Target, a DUF5753 domain-containing protein from Actinophytocola: METGERGLYVDDVAAVLGFLRVPAEIRQDLLDLVRTGDERNWHEIGGDAPISRLLSDLMRFESEAITIHNFEPLLLPGLVQTAEYARAIMRSAAPTWGEHEIEIMVAVRMNRQRVLDQANPPRLSLIIEEMVIRRTMDDPEMMAGQLHHLLAASARRHISVRVLPFDTEAAIAAQGSLIMLDCPDQPTLCYEESRTTAAFLEEEEFIGRARLVWQTLSAAARSEEDSRRLIAELAAKLRSAT

Starting design, a 77-residue minibinder: SDDENEYSPEEVLEVMKAMYKWGKDNGKSDEQSQELAEDAKVYIKKDQPAFPTPEAMIEANEFINSQDMSAAHIILQ

Structure prediction before any mutation:
Amino acid sequence: METGERGLYVDDVAAVLGFLRVPAEIRQDLLDLVRTGDERNWHEIGGDAPISRLLSDLMRFESEAITIHNFEPLLLPGLVQTAEYARAIMRSAAPTWGEHEIEIMVAVRMNRQRVLDQANPPRLSLIIEEMVIRRTMDDPEMMAGQLHHLLAASARRHISVRVLPFDTEAAIAAQGSLIMLDCPDQPTLCYEESRTTAAFLEEEEFIGRARLVWQTLSAAARSEEDSRRLIAELAAKLRSAT
Amino acid sequence: SDDENEYSPEEVLEVMKAMYKWGKDNGKSDEQSQELAEDAKVYIKKDQPAFPTPEAMIEANEFINSQDMSAAHIILQ
């Protein structure tokens, strides 16, 4: 392989196969073929992984998980976003992205959601801060669509949607988003990010604290039934605002 | 076709039922409750992007890796 040419490295191939959700059996066979042509190793140290590997790892962990616990204080969880919502938040959060890049990234996010329709989907347990579902981002029609989608998701047996009341102190304990993935053949993982690093953590003390945070959030969240009722009310309210 | 990035007929029906029920539980007429249900059907059939091709995913991978780590928040949301 010539180093100056844009060949597919094993990491790039693995990321693309993960994005496409290629079955694990076939994926390994394809990776083995690529590796016989390039002996680069996967010996990465620390949290230096490129963002695309973090994304493909997240998608793999999501597909393998028994349960995913996700608290979101600012944005709807990506697994339950509509394309219009995803587009709106990307325009706001990444103002330097062109329309082509936004559409690519929206497609990536919509494709990631296929995990919820695989043969053995993870149980998805969501807690969403109340103001997240109230914020229309000056586009009530987009948000009405998003709230109707959230109702559809909440009706599925493997998806639990609960709203954290805006006036509870419980969100202070979380100090941001929380994502925990319980996978059958490895310790629970938490996704952690800062401005300059991101990693999946499995240290017992960190996971123990994350579980306590989740328990605090769960104790304060509305029931699934009350959450669905609030979402339906907000959706109806947006319709009648004309 | 309607099956790419589209809601299933079952998902559509459940949303329509939820909105109809909300209407009836909140004093709306049968006609008003049906309008809420029909509007829900329209809302969740909004334009969805097609599933990406392998070529688009290669392009996405290159774009993602060109981003500063601060973009991880939005990319992995």

The starting site stretched across the target's surface. Binder helices 1 and 2 lay near target His148, Ala236 and Arg239, helix 3 lay along target Trp97, Glu101 and Met105, and the binder's C-terminal end reached target Leu54, Arg109 and Tyr191. All structures and binding outcomes were computed from predicted complexes, not measured. Each round altered the best design so far, called the template.

Round 1 tested F63L, and the predicted call was no difference. In helix 3, leucine covered target Trp97, Glu101 and Met105 as phenylalanine had, suggesting that this patch needed hydrophobic bulk but not necessarily a ring. The template was kept.

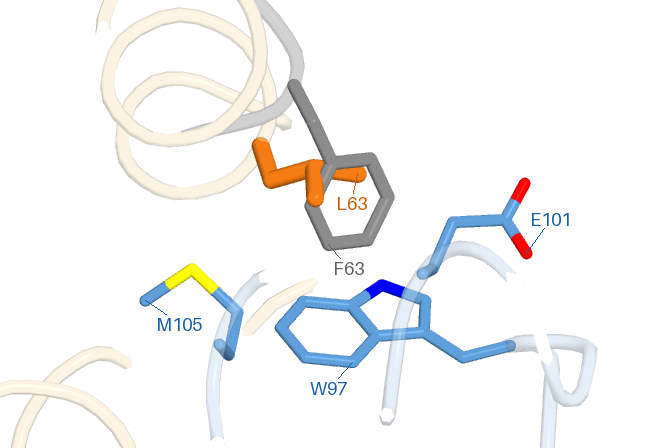
F63L beside target Trp97, Glu101 and Met105, with the old side chain gray, the new one orange and target residues blue. Each close-up shows one of several predicted models, with close polar atoms joined by dashes; the description keeps to bonds found in a majority of the models.

With W22F in place in round 2, predicted binding stayed level. The smaller ring in helix 1 still rested on target Ala232, Glu233 and Ala236, so tryptophan's extra size apparently added little. The change was not retained.

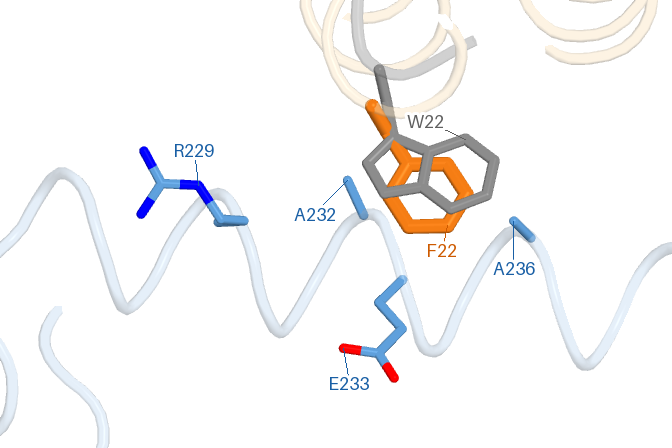
W22F beside target Ala232, Glu233 and Ala236.

With Q48W in round 3, the binder was expected to bind about as tightly. Gln48 in helix 2 had only grazed target Met110, whereas tryptophan lay against Ala83, Met110 and His149. The broader contact brought no evident benefit, and glutamine stayed.

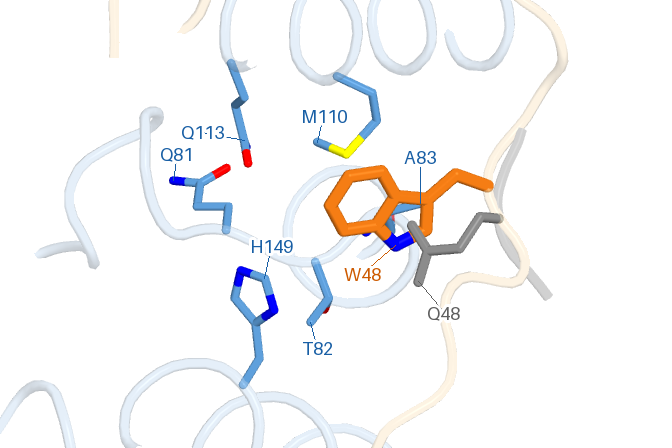
Q48W beside target Ala83, Met110 and His149.

For L36M in round 4, the prediction was again no difference. Methionine, similarly hydrophobic but more flexible, took over leucine's contacts from helix 2 to target Ala236 and Arg239. The template was unchanged.

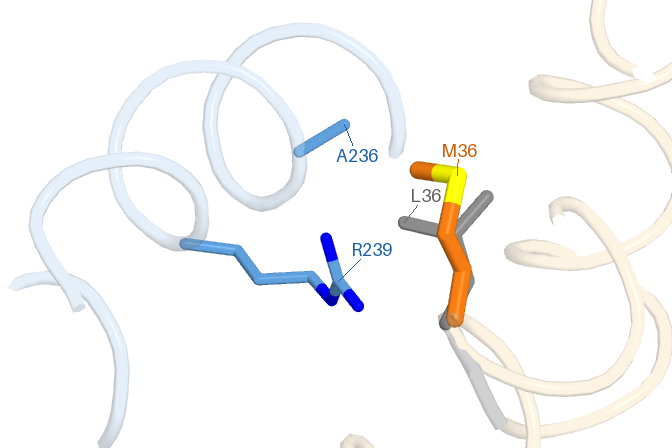
L36M beside target Ala236 and Arg239.

With P49L in place in round 5, predicted binding fell. Both residues touched target Met110 from helix 2, so the contacts did not explain the decline. Proline's constraint on the backbone may have mattered, and it was kept.

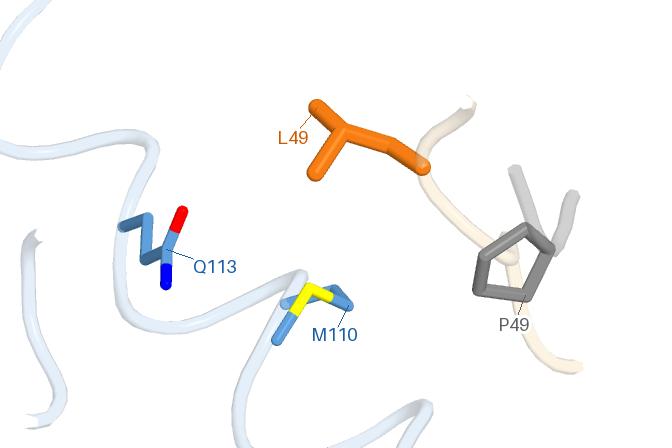
P49L near target Met110 and Gln113, with the old binder laid onto the new pose.

With F63P in round 6, the binder was expected to bind far less tightly, and it was rejected. The complex could no longer be modelled with confidence. Proline lacks a backbone amide hydrogen and probably disrupted helix 3, while also removing the bulk that both phenylalanine and leucine had placed against target Trp97 and Met105.

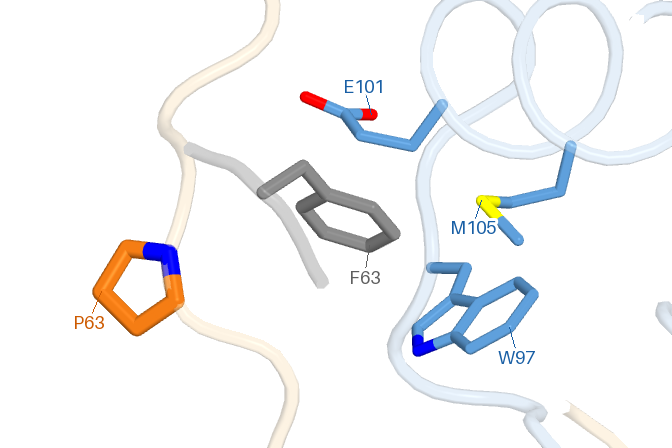
F63P laid onto the earlier pose, near target Trp97, Glu101 and Met105.

Round 7 tested Q77E, with no difference predicted. The binder's terminal glutamine had hydrogen-bonded to target Glu72 and the backbones of Leu76 and Gly78. Glutamate gave up these bonds and put a like charge near Glu72, though it kept the Leu75 contact and a backbone bond to Arg112. Why this cost so little was unclear, and Gln77 remained.

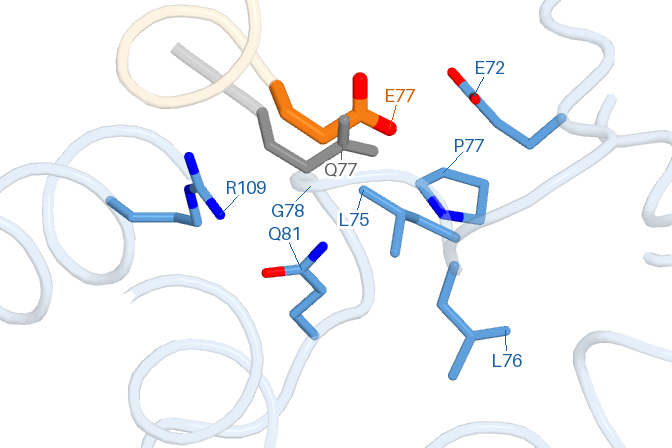
Q77E near target Glu72, Leu75, Leu76 and Gly78.

With K46F in place in round 8, predicted binding rose. Lys46 in helix 2 had no stable partner, whereas phenylalanine settled on target Met59, Arg60 and Ser63, where methionine and the aliphatic part of arginine could accommodate a ring.

The pose also shifted. Binder Asp39 formed a salt bridge with target Arg53 and binder Val42 met target Ser56, while binder Tyr7 and Glu14 left target His149 and Ala155. The gain therefore probably reflected the new placement as well as the ring itself. This variant became the template.

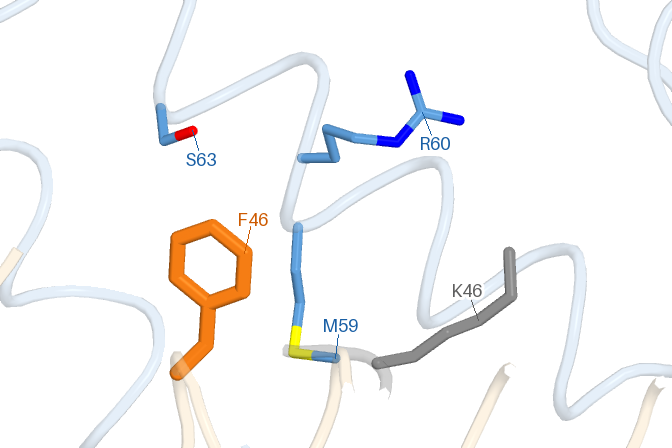
K46F beside target Met59, Arg60 and Ser63, with the old binder laid onto the new pose.

With K17E in round 9, the binder was expected to bind much less tightly. No reliable arrangement of the complex emerged, although Lys17 in helix 1 had made no lasting target contact. The contacts left the effect of this charge reversal unexplained, and the template stood.

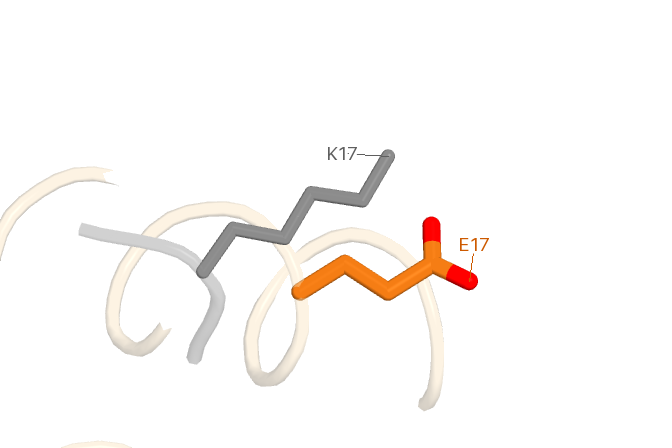
K17E laid onto the earlier pose, with no target residue close enough to draw.

Round 10 combined K17E/M19Q/M69Q, and the predicted call was better. In helix 4, Met69 had lain against target Ile51, Leu54, Thr196 and Thr197. Glutamine kept the Ile51 and Thr197 contacts and hydrogen-bonded to the backbones of target Ala49 and Ala198, which methionine's side chain was poorly equipped to do.

In helix 1, Glu17 now touched target Leu17, Val22 and Leu30, and binder Leu13 and Met16 gained hydrophobic contacts with target Leu30, Leu33 and Val34. Position 19 had no steady partner before or after. No single change could be credited, but the effect of K17E evidently depended on context. All three were carried forward.

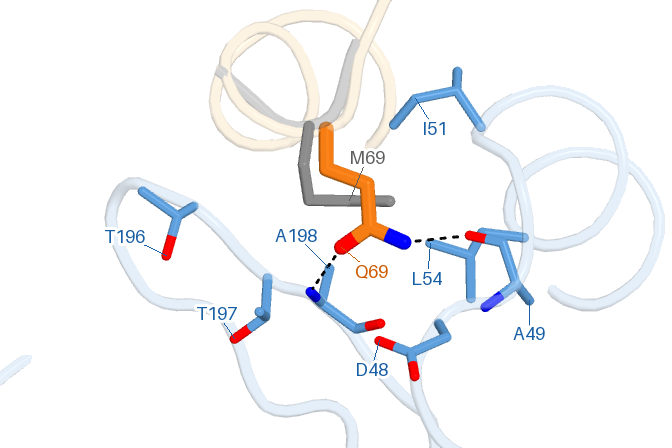
M69Q near target Ala49, Ile51, Thr197 and Ala198, with the old binder laid onto the new pose.

With D39N in place in round 11, predicted binding fell. Asparagine in helix 2 still touched target Arg53 and hydrogen-bonded to Arg40 and Ser56, but the salt bridge to Arg53 was gone, as was one from binder Glu38 to Arg40. Neutral hydrogen bonds seemed a poor substitute for charge beside these arginines, and Asp39 was kept.

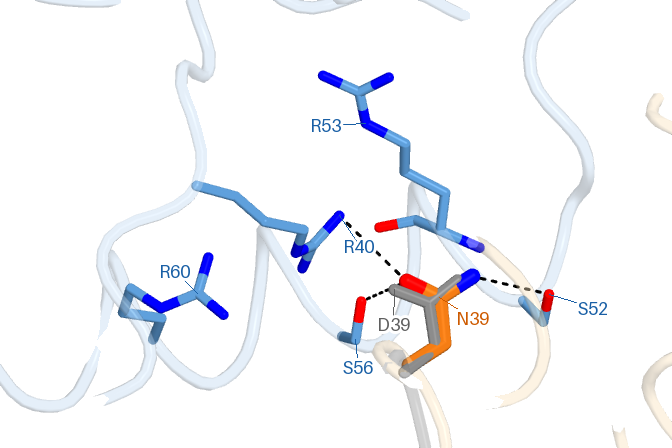
D39N beside target Arg40, Arg53 and Ser56.

With D39Y/Y43N/Q69H in round 12, the binder was expected to bind less tightly. Tyr39 reached target Trp42 but replaced the Arg53 salt bridge with a hydrogen bond. Also in helix 2, Tyr43 had spanned target Ser52, Leu55, Ser56 and Met59, whereas the smaller asparagine reached only Ser56. His69 kept the bond to target Ala49 but not that to Ala198. Any of these losses could have contributed, and the set was dropped.

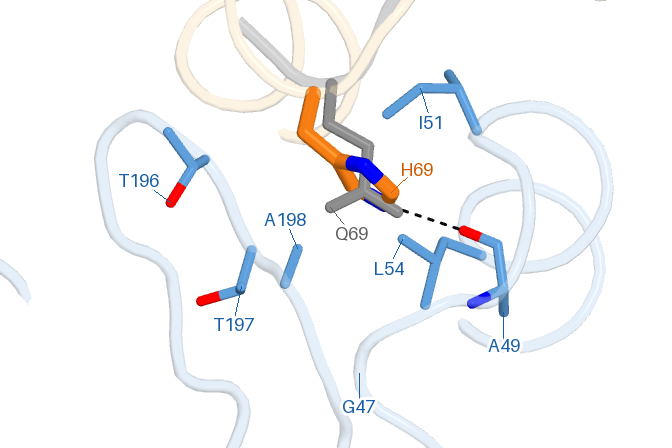
Q69H near target Ala49, Ile51, Thr196, Thr197 and Ala198.

Round 13 combined E10L/Q69L/Q77Y, and the predicted call was worse. Glu10 in helix 1 had only brushed target Val13, and leucine found no steady partner. Leu69 touched target Thr196 and Thr197, but its nonpolar side chain could not bond to Ala49 or Ala198. Tyr77 lay against target Glu72, Ser177, Ile179 and Tyr191, giving up hydrogen bonds to Glu72 and Leu76. Lost polar contacts were a plausible cause, although Q77E had shed similar ones without evident cost. None of the changes was kept.

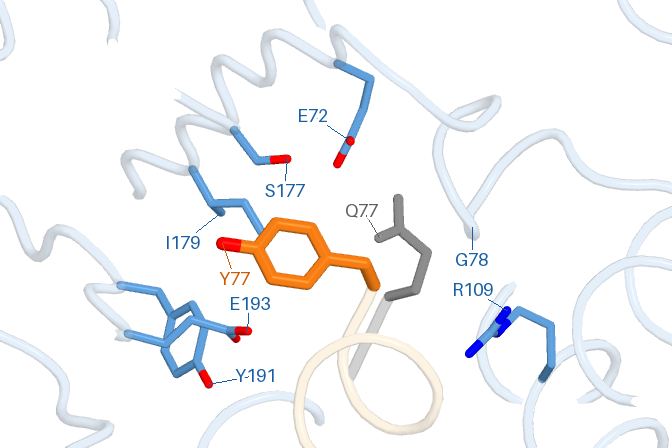
Q77Y near target Glu72, Ser177, Ile179 and Tyr191.

With D47L in place in round 14, predicted binding rose. Asp47 in helix 2 had held a charge against hydrophobic target Val108. Leucine kept that contact and added Met59, which binder Tyr43 and Phe46 also touched. Completing this nonpolar cluster probably accounted for the gain, and the variant became the template.

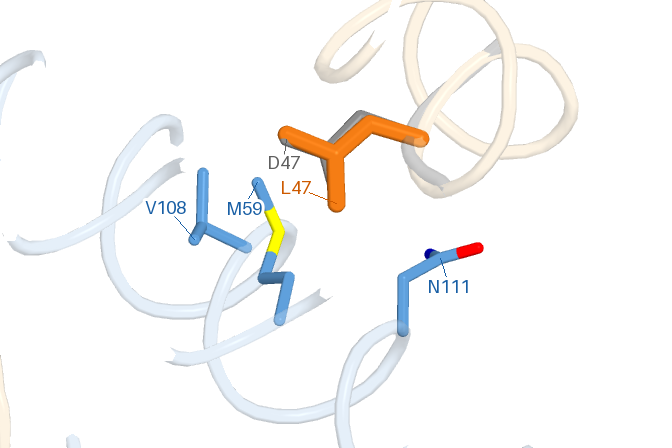
D47L beside target Met59, Val108 and Asn111.

With I75P in round 15, the binder was expected to bind far less tightly. Ile75 in helix 4 had nestled among target Ile51, Leu55, Trp97 and Met105. Proline made only a backbone hydrogen bond to target Arg109, and binder Gln69 lost its bonds to Ala49 and Ala198. The change likely both emptied a hydrophobic pocket and distorted the helix, and it was discarded.

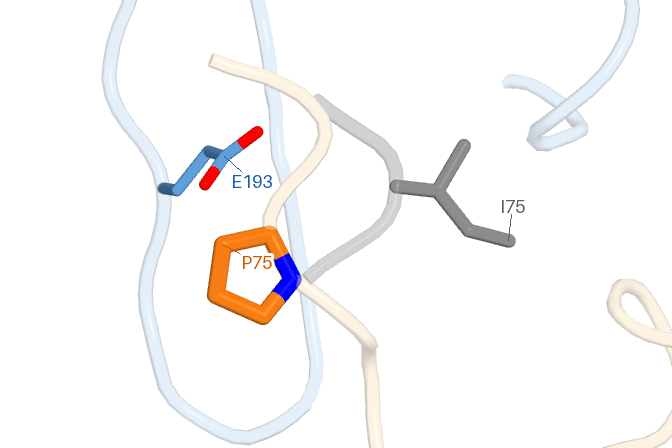
I75P near target Glu193, with the old binder laid onto the new pose.

For L13V in round 16, no difference was predicted. The shorter side chain in helix 1 exchanged target Val34 for target Val13 and Leu17. One hydrophobic contact apparently served as well as another, and the binder kept its leucine.

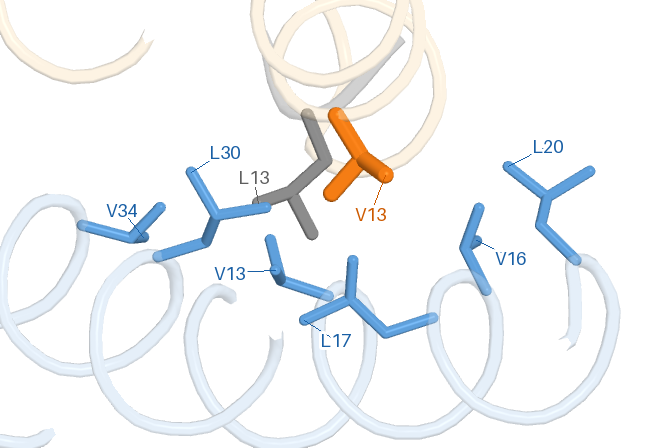
L13V near target Val13, Leu17 and Val34.

With F51M/F63Y/I74L in place in round 17, predicted binding fell sharply, and no dependable pose was found. In the template, loop residue Phe51 had covered target Ile104 and Val108, Phe63 had covered Trp97, Glu101 and Met105, and Ile74 in helix 4 had met Ala93 and Trp97. The changes removed a ring, added a hydroxyl and moved a branch point, respectively. These contacts may have been sensitive to shape, but no individual change could be blamed, and the set was rejected.

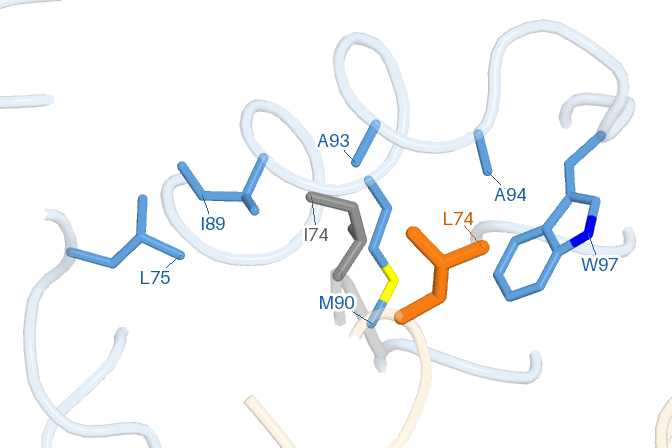
I74L near target Met90, Ala93 and Trp97.

With Y20N in round 18, the binder was expected to bind about as tightly. Tyr20 in helix 1 had leaned on target Ile26, while asparagine made no steady contact, suggesting that this interaction was dispensable. The template was retained.

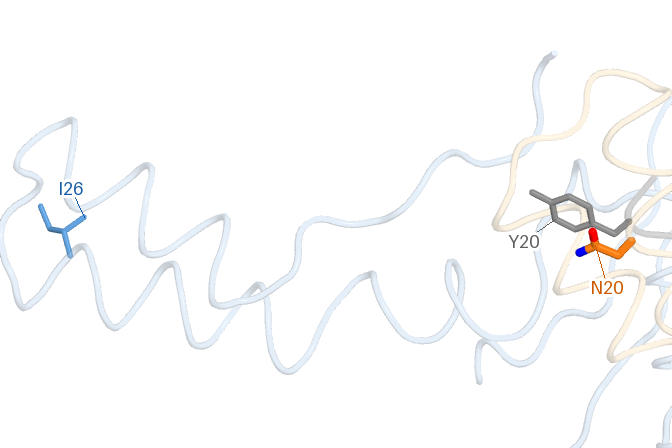
Y20N near target Ile26.

The best design overall was the round 14 template, carrying K17E/M19Q/K46F/D47L/M69Q. It had a confidently modelled interface and was predicted to bind far better than the starting design.

Final design: SDDENEYSPEEVLEVMEAQYKWGKDNGKSDEQSQELAEDAKVYIKFLQPAFPTPEAMIEANEFINSQDQSAAHIILQ

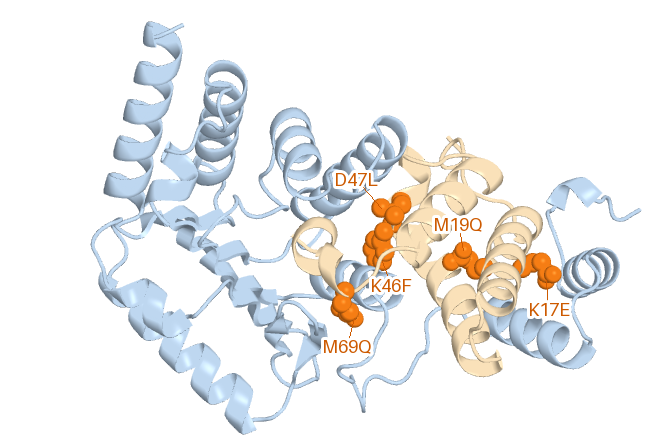
The final complex, with the target pale blue, the binder pale orange and side chains that differ from the start shown as orange spheres.

The predictions favored hydrophobic side chains in two main areas. In helix 2, binder Phe46 and Leu47 joined Tyr43 around target Met59, with Leu47 and Phe51 covering target Val108. Around target Trp97 and Met105, the models favored phenylalanine or leucine at binder position 63 and isoleucine at 75, flanked by Ile74 and by Leu76, which lay against target Leu54, Leu55, Leu58 and Tyr191.

Among polar contacts, the predictions favored a negative charge at binder position 39, facing target Arg40 and Arg53. Glutamine at 69 appeared to suit the backbone of target Ala49 and Ala198, although it was never tested alone. Binder positions 13 and 20 tolerated smaller residues, and 77 tolerated glutamate. The predictions argued against proline at helical positions 63 and 75, neutralizing Asp39, replacing Pro49 with leucine in the starting pose, introducing K17E by itself, and combining F51M/F63Y/I74L.